# Nanobody variants against a bacterial PPM-type phosphatase domain-containing protein

Target, a bacterial PPM-type phosphatase domain-containing protein: MPRSIPPIDGYDIAHAWQPARHVSGDYFDILPFTDQQIGFCIADVTGKGMPAALLMSNIQAMVHAFASESLSPSPLCEKVNRSMAPNLPDDKFVTFFYGILDTEHHCFVISNAGHNAPILMRKDGTVIRLEEGGLVLGVFANSRYDQGKIFLEPGDRLVFFTDGVTEALNAEDEEFGDEQLIEVTNACRGKDVSMIQQQIIYSVTRFCGAIYHDDITVIVVGRKEVGSD

Starting nanobody (numbered sequentially, not by an antibody scheme): QVQLVESGGGVVQAGGSLRLSCAASGSMRHVHVMAWYRQAPGNVRRLVAAILTGSGSRNYEDSVRGRFTISRDNAENTVSLQMNSLKPEDTAIYYCNVFRSRPTEGERYSSWGQGTQVTVSS

Predicted starting complex, target first:
């Protein structure tokens, strides 16, 4: 968990973090390497409670040790995976997403190791899922990872989330799902990031009757409109 | 519970091709990874190829990269392994595996098939 969200020129950020227990298997971090080069990381470990939280602390330590503005996202995924896979129990894996945002050129380079694909919502309602990467961490020690590049436009909104959102259950044992998340986000496109984050949490809470079976993590990152300061 | 049934194994000459298929039945809720493993005589079971159910991202053991292709059919809950340019060292029992992100109470994170024999003769 980040202690605080640093100001990022040209961008707004809002987050909600509701752990299901006293400790969490969810991890989100923002790594300001420079004023213009910002790392974003989100991860989720299989399991719950203290074992999951300890595993996630190990991931955080590796990210902080390896990540820099000069190491691209796919090599970072490969390093973290190679370092952790030999010691991970056979029945565990970690979903992991990492990206580096260039705030001068508005370029976001990403690698997704099996994490819930973040939603990029453009002002016109275009939806892009940030899926490029590879397998979850911990299953295949010598996994290779691809990376993707996307340019953020004024008014764009990025939604990062964990399974606790999409797998939230209603009384009929149905999941909230990606489709509802996209619909809620689309209905709020262009609004303040805090309003979008709050509406997502409201929609999930209403859907599941405030009965949370897993950690819920939502982060909304918005590129500011020109002259909207 | 998920039940996995492999098919498509057999005997083939070196350089030949086989296509393995794995039909999954039962609850596929939260299955995150579908994979093929193999176990050669006297060796431990090792991962050959895996595919993410969400994005379709794939990965392969180095010795099979470029020769084997994993694919899935979401509608049929089927994962396949196309094996080309087969070598005698590919001889093994091939197992289908699924990996869950969130098993329900009493479920395991992974489920295994019974295996199918692939024999590559020189």
């Amino acid at each position: 968990m980040p202690r605080s969200i640093p100001p990022i020129d040209g961008y707004d950020i809002a987050h909600a973090w509701q752990p299901a227990r006293h400790v969490s298997g969810d991890y989100f971090d923002i790594l300001p390497f420079t004023d213009q080069q910002i790392g974003f990381c989100i991860a989720d470990v299989t399991g719950k409670g203290m074992p999951a939280a300890l595993l996630m602390s190990n991931i955080q330590a590796m990210v902080h040790a390896f990540a820099s503005e000069s190491l691209s996202p796919s090599p970072l995924c490969e390093k973290v995976n190679r370092s952790m896979a030999p010691n991970l129990p056979d029945d565990k894996f970690v979903t992991f997403f990492y990206g580096i945002l260039d705030t001068e050129h508005h370029c976001f380079v990403i690698s997704n190791a099996g994490h819930n694909a973040p939603i990029l919502m453009r002002k016109d309602g275009t939806v892009i899922r940030l899926e490029e990467g590879g397998l979850v961490l911990g299953v295949f020690a010598n996994s290779r990872y691809d990376q993707g590049k996307i340019f953020l436009e004024p008014g764009d909104r990025l939604v990062f989330f964990t399974d606790g959102v999409t797998e939230a259950l209603n009384a009929e044992d149905e999941e909230f799902g990606d489709e509802q998340l996209i619909e809620v986000t689309n209905a709020c496109r262009g609004k303040d990031v805090s309003m979008i984050q709050q509406q997502i949490i409201y929609s999930v809470t209403r859907f599941c009757g405030a009965i949370y079976h897993d950690d819920i993590t939502v982060i909304v990152v918005g590129r500011k409109e020109v002259g909207s300061d | 519970q998920v039940q996995l049934v492999e098919s498509g194994g057999g005997v083939v000459q070196a350089g030949g091709s086989l296509r393995l298929s794995c039909a999954a039945s039962g609850s596929m809720r939260h299955v995150h990874v579908m994979a093929w493993y193999r176990q050669a005589p006297g060796n431990v079971r090792r991962l050959v190829a895996a595919i993410l159910t969400g994005s379709g991202s794939r990965n392969y053991e180095d010795s099979v990269r470029g020769r084997f292709t994993i694919s899935r059919d979401n509608a049929e809950n089927t994962v396949s392994l196309q094996m080309n340019s087969l070598k005698p060292e590919d001889t093994a029992i091939y197992y289908c595996n699924v990996f869950r992100s969130r098993p329900t109470e009493g479920e395991r994170y992974s489920s295994w098939g019974q295996g199918t024999q692939v024999t590559v003769s020189s």

All structures and outcomes were computed, and none was measured in an experiment.

1. With H32K, predicted binding improved over the starting design. In the binder's CDR1, histidine had rested against target F93 and T95 and hydrogen-bonded to the backbone of target G114. Lysine kept the F93 contact and formed a salt bridge with target D163, so its longer, flexible side chain may have fitted this partly acidic site better. The variant became the baseline.

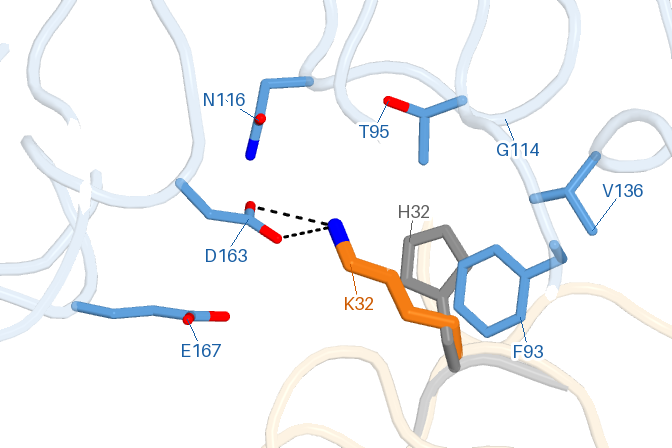
H32K, with the old side chain in gray, the new one in orange and target residues, including F93, T95, G114 and D163, in blue. In every panel, a dashed line is a polar contact in that particular model; some don't hold up in repeat predictions, and the text doesn't count them.

2. Taken on its own, H30Y appeared binding-neutral in the model. Tyrosine in this CDR1 position lay against target E167, as histidine had, but gave up a hydrogen bond to target E175. That bond seemed dispensable, and the baseline kept H30.

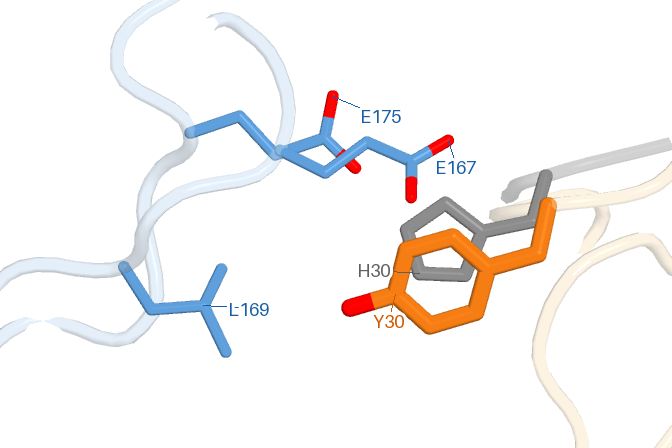
H30Y beside target E167, L169 and E175.

3. When the binder took on K32I, its predicted engagement with the target was severely impaired. Lysine had contacted target F93 and D163, but the isoleucine variant could not be placed reliably on the target, leaving no new contacts to compare. A nonpolar side chain that branches next to the backbone may have been a poor fit here. K32 stayed.

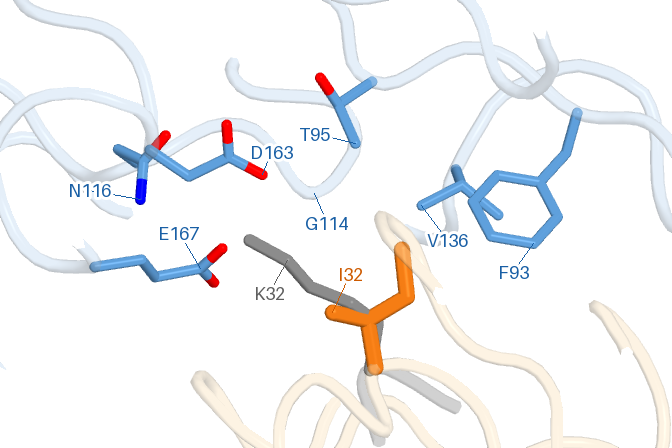
K32I with target F93, T95, G114 and D163.

4. The entry for R29H was a predicted regression from the baseline. The CDR1 arginine had formed salt bridges with target D173 and E175 and a hydrogen bond to the D173 backbone. Histidine only leaned on E175, probably because it was too short and too weakly charged to pair with these acids. A new contact between binder L52 and target G114 did not compensate, and R29 was retained.

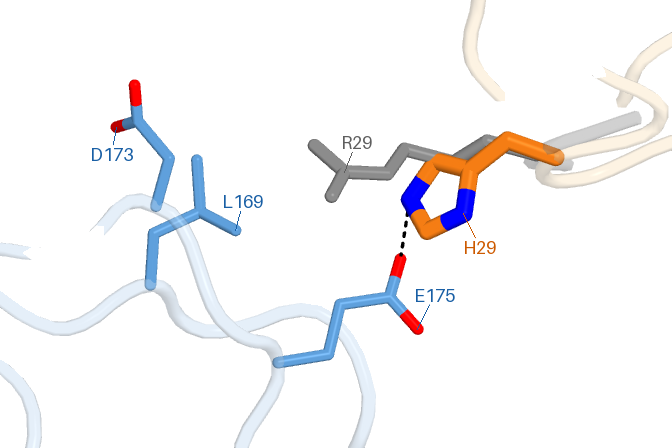
R29H near target L169, D173 and E175.

5. Modelled engagement of the target by the S57A variant intensified. Both serine and alanine sat against target G134 from CDR2. Elsewhere, binder D62 gained a hydrogen bond to target N142 and binder R102 met target D214, while binder Y109 lost its contact with target D91. A small nonpolar group may have suited the close approach to the glycine, although the unchanged local contact left the cause uncertain. S57A joined the baseline.

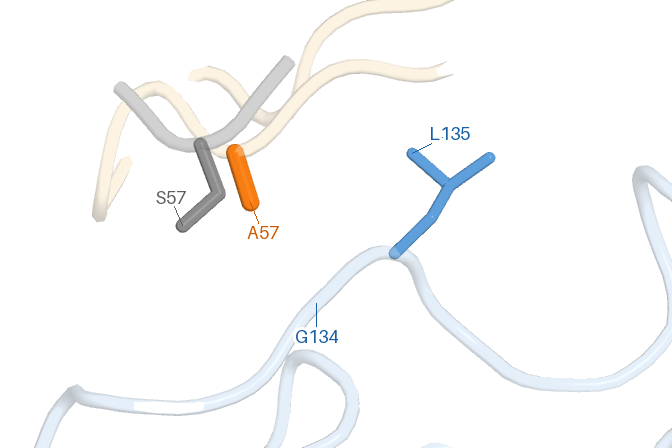
S57A beside target G134 and L135.

6. The computed binding call for R108E was no change. Neither residue at this CDR3 position made a lasting contact with the target, which probably explained why reversing the charge mattered so little. The substitution was not carried forward.

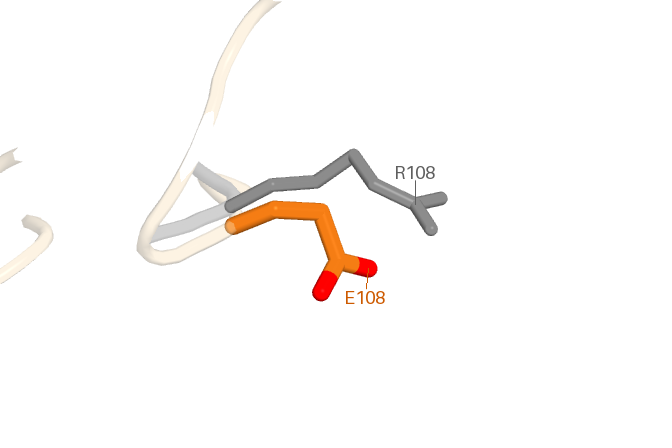
R108E, with no target residue close enough to be drawn.

7. With A57M, predicted binding weakened. Methionine still touched target G134, and binder Y109 regained target D91, but the hydrogen bond from binder D62 to target N142 disappeared. The bulkier side chain may have shifted how CDR2 sat against the target loop. A57 stayed.

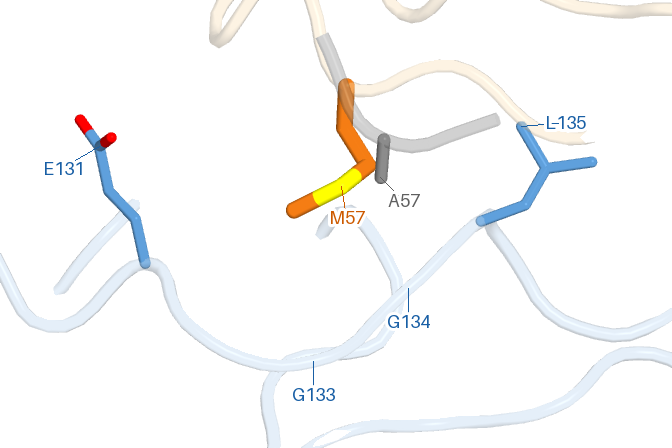
A57M with target E131, G133, G134 and L135.

8. Taken alone, S55N appeared to leave predicted binding about the same. Serine in CDR2 had rested on target E131, whereas asparagine only grazed it, suggesting that this contact contributed little. The baseline kept S55.

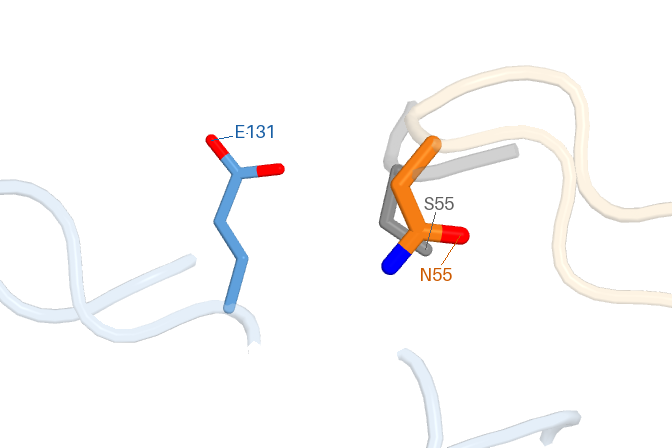
S55N beside target E131.

9. When the binder took on R102N, its modelled engagement was preserved. The CDR3 arginine had lain against target E167 and D214, with a salt bridge to E167 and a hydrogen bond to its backbone. Asparagine simply hydrogen-bonded to E167, while binder Y109 recovered its contact with target D91. These interactions may have offset the lost charge pairing, but the step brought no advantage and R102 remained.

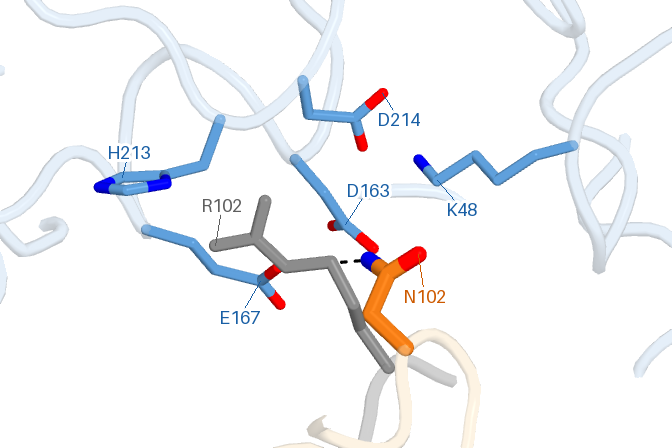
R102N near target K48, E167, H213 and D214.

10. The entry for F99R was a predicted improvement on the baseline. Phenylalanine in CDR3 had touched only target F93. Arginine kept that contact, added target D91 and hydrogen-bonded to the backbones of target D90 and K92. Binder V33 also met F93, and binder Y109 met D91. Arginine probably suited this target loop because its long stem could lie along the aromatic ring while its tip donated hydrogen bonds to backbone carbonyls. F99R was carried forward.

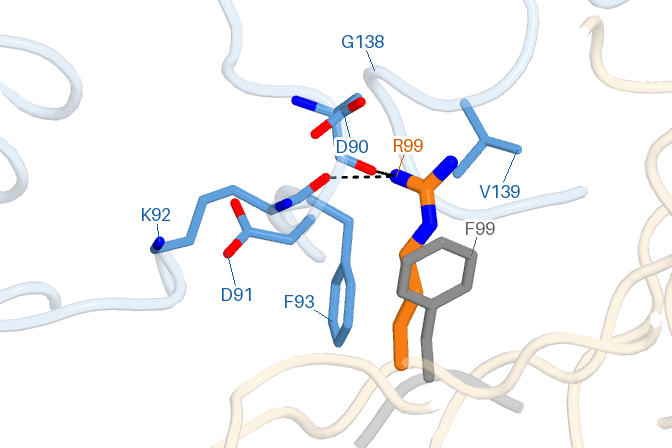
F99R with target D90, D91, K92 and F93.

11. Predicted engagement by the K32W variant persisted essentially unchanged. In the current baseline, lysine touched target F93 and V136 and hydrogen-bonded to the target G114 backbone, without its earlier salt bridge. Tryptophan instead lay against target F93, T95 and D163, while binder R102 lost its packing against target D214. The site seemed to have room for a large ring and no strict need for a positive charge. K32 was kept.

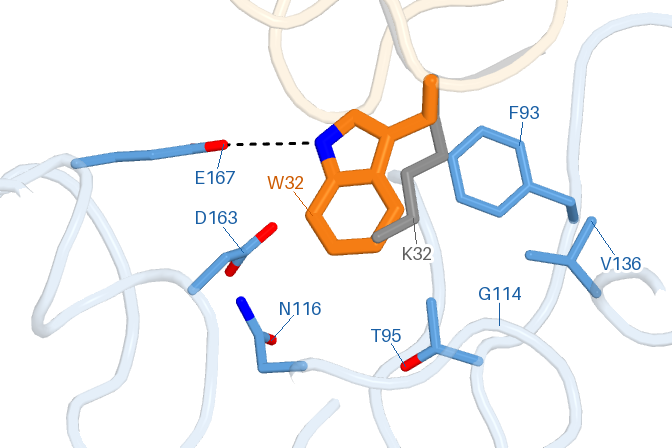
K32W among target F93, T95, G114, V136 and D163.

12. The computed binding call for R99H was a large loss. Histidine stayed on target F93 but no longer bonded to the backbones of target D90 and K92, and both it and binder Y109 lost target D91. The shorter side chain probably could not span the gap to that part of the loop. A renewed salt bridge from binder K32 to target D163 did not make up the difference, and R99 stayed.

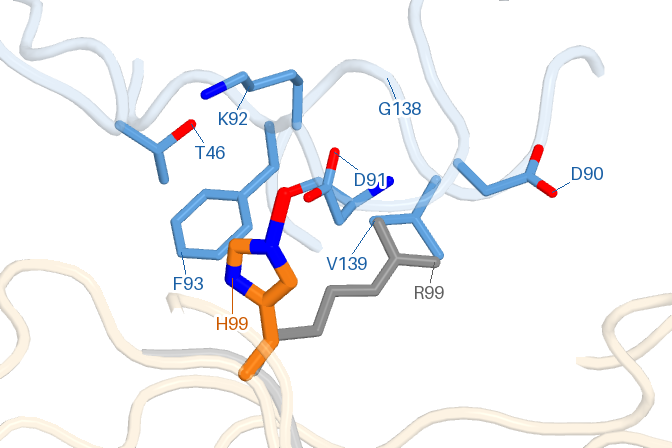
R99H near target T46, D90, D91, K92 and F93.

13. With R99P, predicted binding weakened sharply. Proline touched target D91 and F93 but, having no donor group, could not replace arginine's hydrogen bonds. Its rigid ring may also have reshaped CDR3, since contacts shifted widely. Binder K32 traded its bond to target G114 for contact with target T95 and a salt bridge to target D163, and binder S101 gained a backbone hydrogen bond with target G47. Binder H30 lost its bond to target E175, and binder L52 left target V136. The baseline was unchanged.

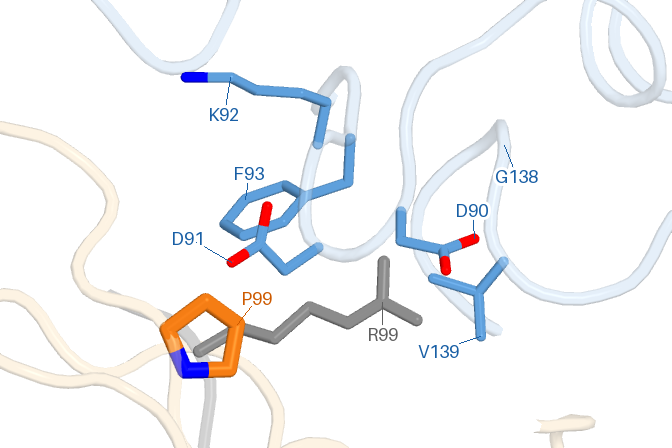
R99P with target D90, D91, K92 and F93.

14. Taken on its own, R99N appeared to disfavor binding strongly in the model. Like histidine, asparagine kept only target F93, while binder Y109 lost target D91 and binder K32 paired with target D163. The ability to donate hydrogen bonds was apparently insufficient without arginine's reach or charge. R99 was retained.

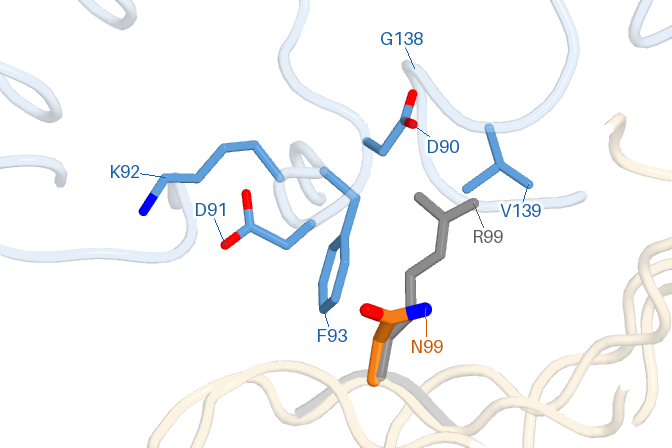
R99N beside target D90, D91, K92 and F93.

15. When the binder took on K32Q, its predicted engagement was preserved. Glutamine kept target F93 but lost lysine's contact with target V136 and its bond to the target G114 backbone. Lysine, tryptophan and glutamine all carry a hydrogen-bond donor and can extend farther than histidine or isoleucine, which may have mattered, though the contacts did not settle the reason. The baseline kept K32.

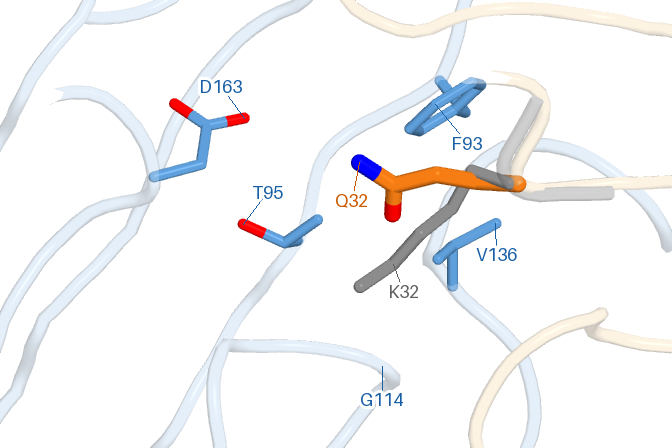
K32Q with target F93, T95, G114, V136 and D163.

16. The entry for V33L was no predicted change from the baseline. Valine in CDR1 had touched target F93, and leucine touched target V139 instead. One hydrophobic contact seemed to stand in for the other, and V33 stayed.

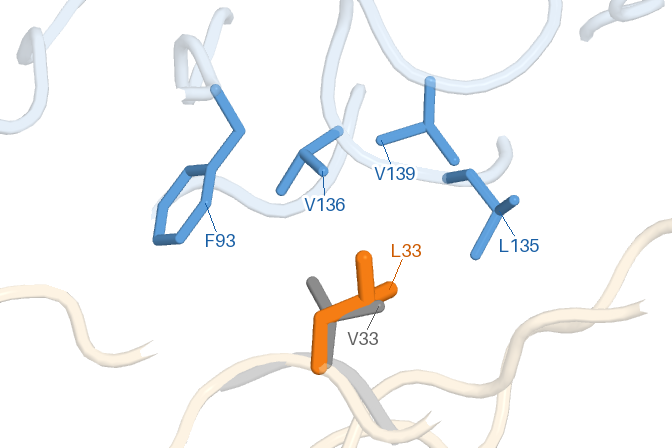
V33L near target F93, L135, V136 and V139.

The best design overall was H32K+S57A+F99R. It was predicted to bind far better than the starting nanobody, and its interface was modelled with confidence.

Final sequence: QVQLVESGGGVVQAGGSLRLSCAASGSMRHVKVMAWYRQAPGNVRRLVAAILTGSGARNYEDSVRGRFTISRDNAENTVSLQMNSLKPEDTAIYYCNVRRSRPTEGERYSSWGQGTQVTVSS

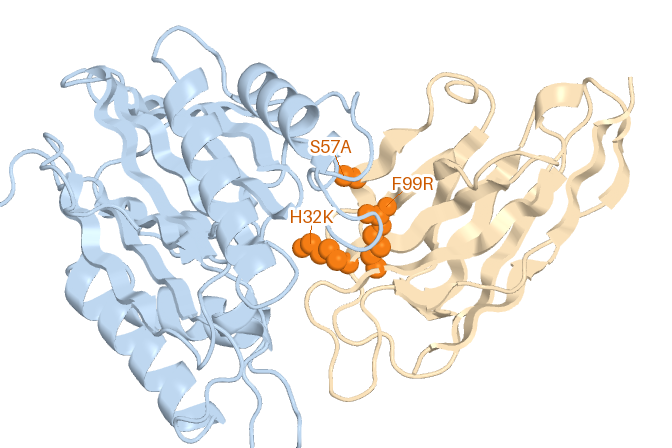
The whole final complex, with the target in pale blue, the binder in pale orange and the side chains that differ from the start as orange spheres.

The predictions favored a binder that combined long, hydrogen-bonding side chains around target F93 with positive charge facing target D173 and E175. Binder position 99 did best with arginine, which reached the backbone of the target's D90–K92 loop. Position 29 preferred arginine to histidine opposite the acidic pair. Position 32 favored lysine over histidine and accepted glutamine or tryptophan about equally, while position 57 preferred small, nonpolar alanine against target G134.

Binder L47, L52 and N59 covered the hydrophobic patch of target L135, V136, V139 and F140, and binder Y109 lay across target T46, G47, D91 and K92, although none of these positions was varied. The substitutions tried at binder positions 30, 33, 55, 102 and 108 made little predicted difference. The predictions argued against phenylalanine at 99 and serine or methionine at 57, and most strongly against isoleucine at 32 and histidine, asparagine or proline at 99.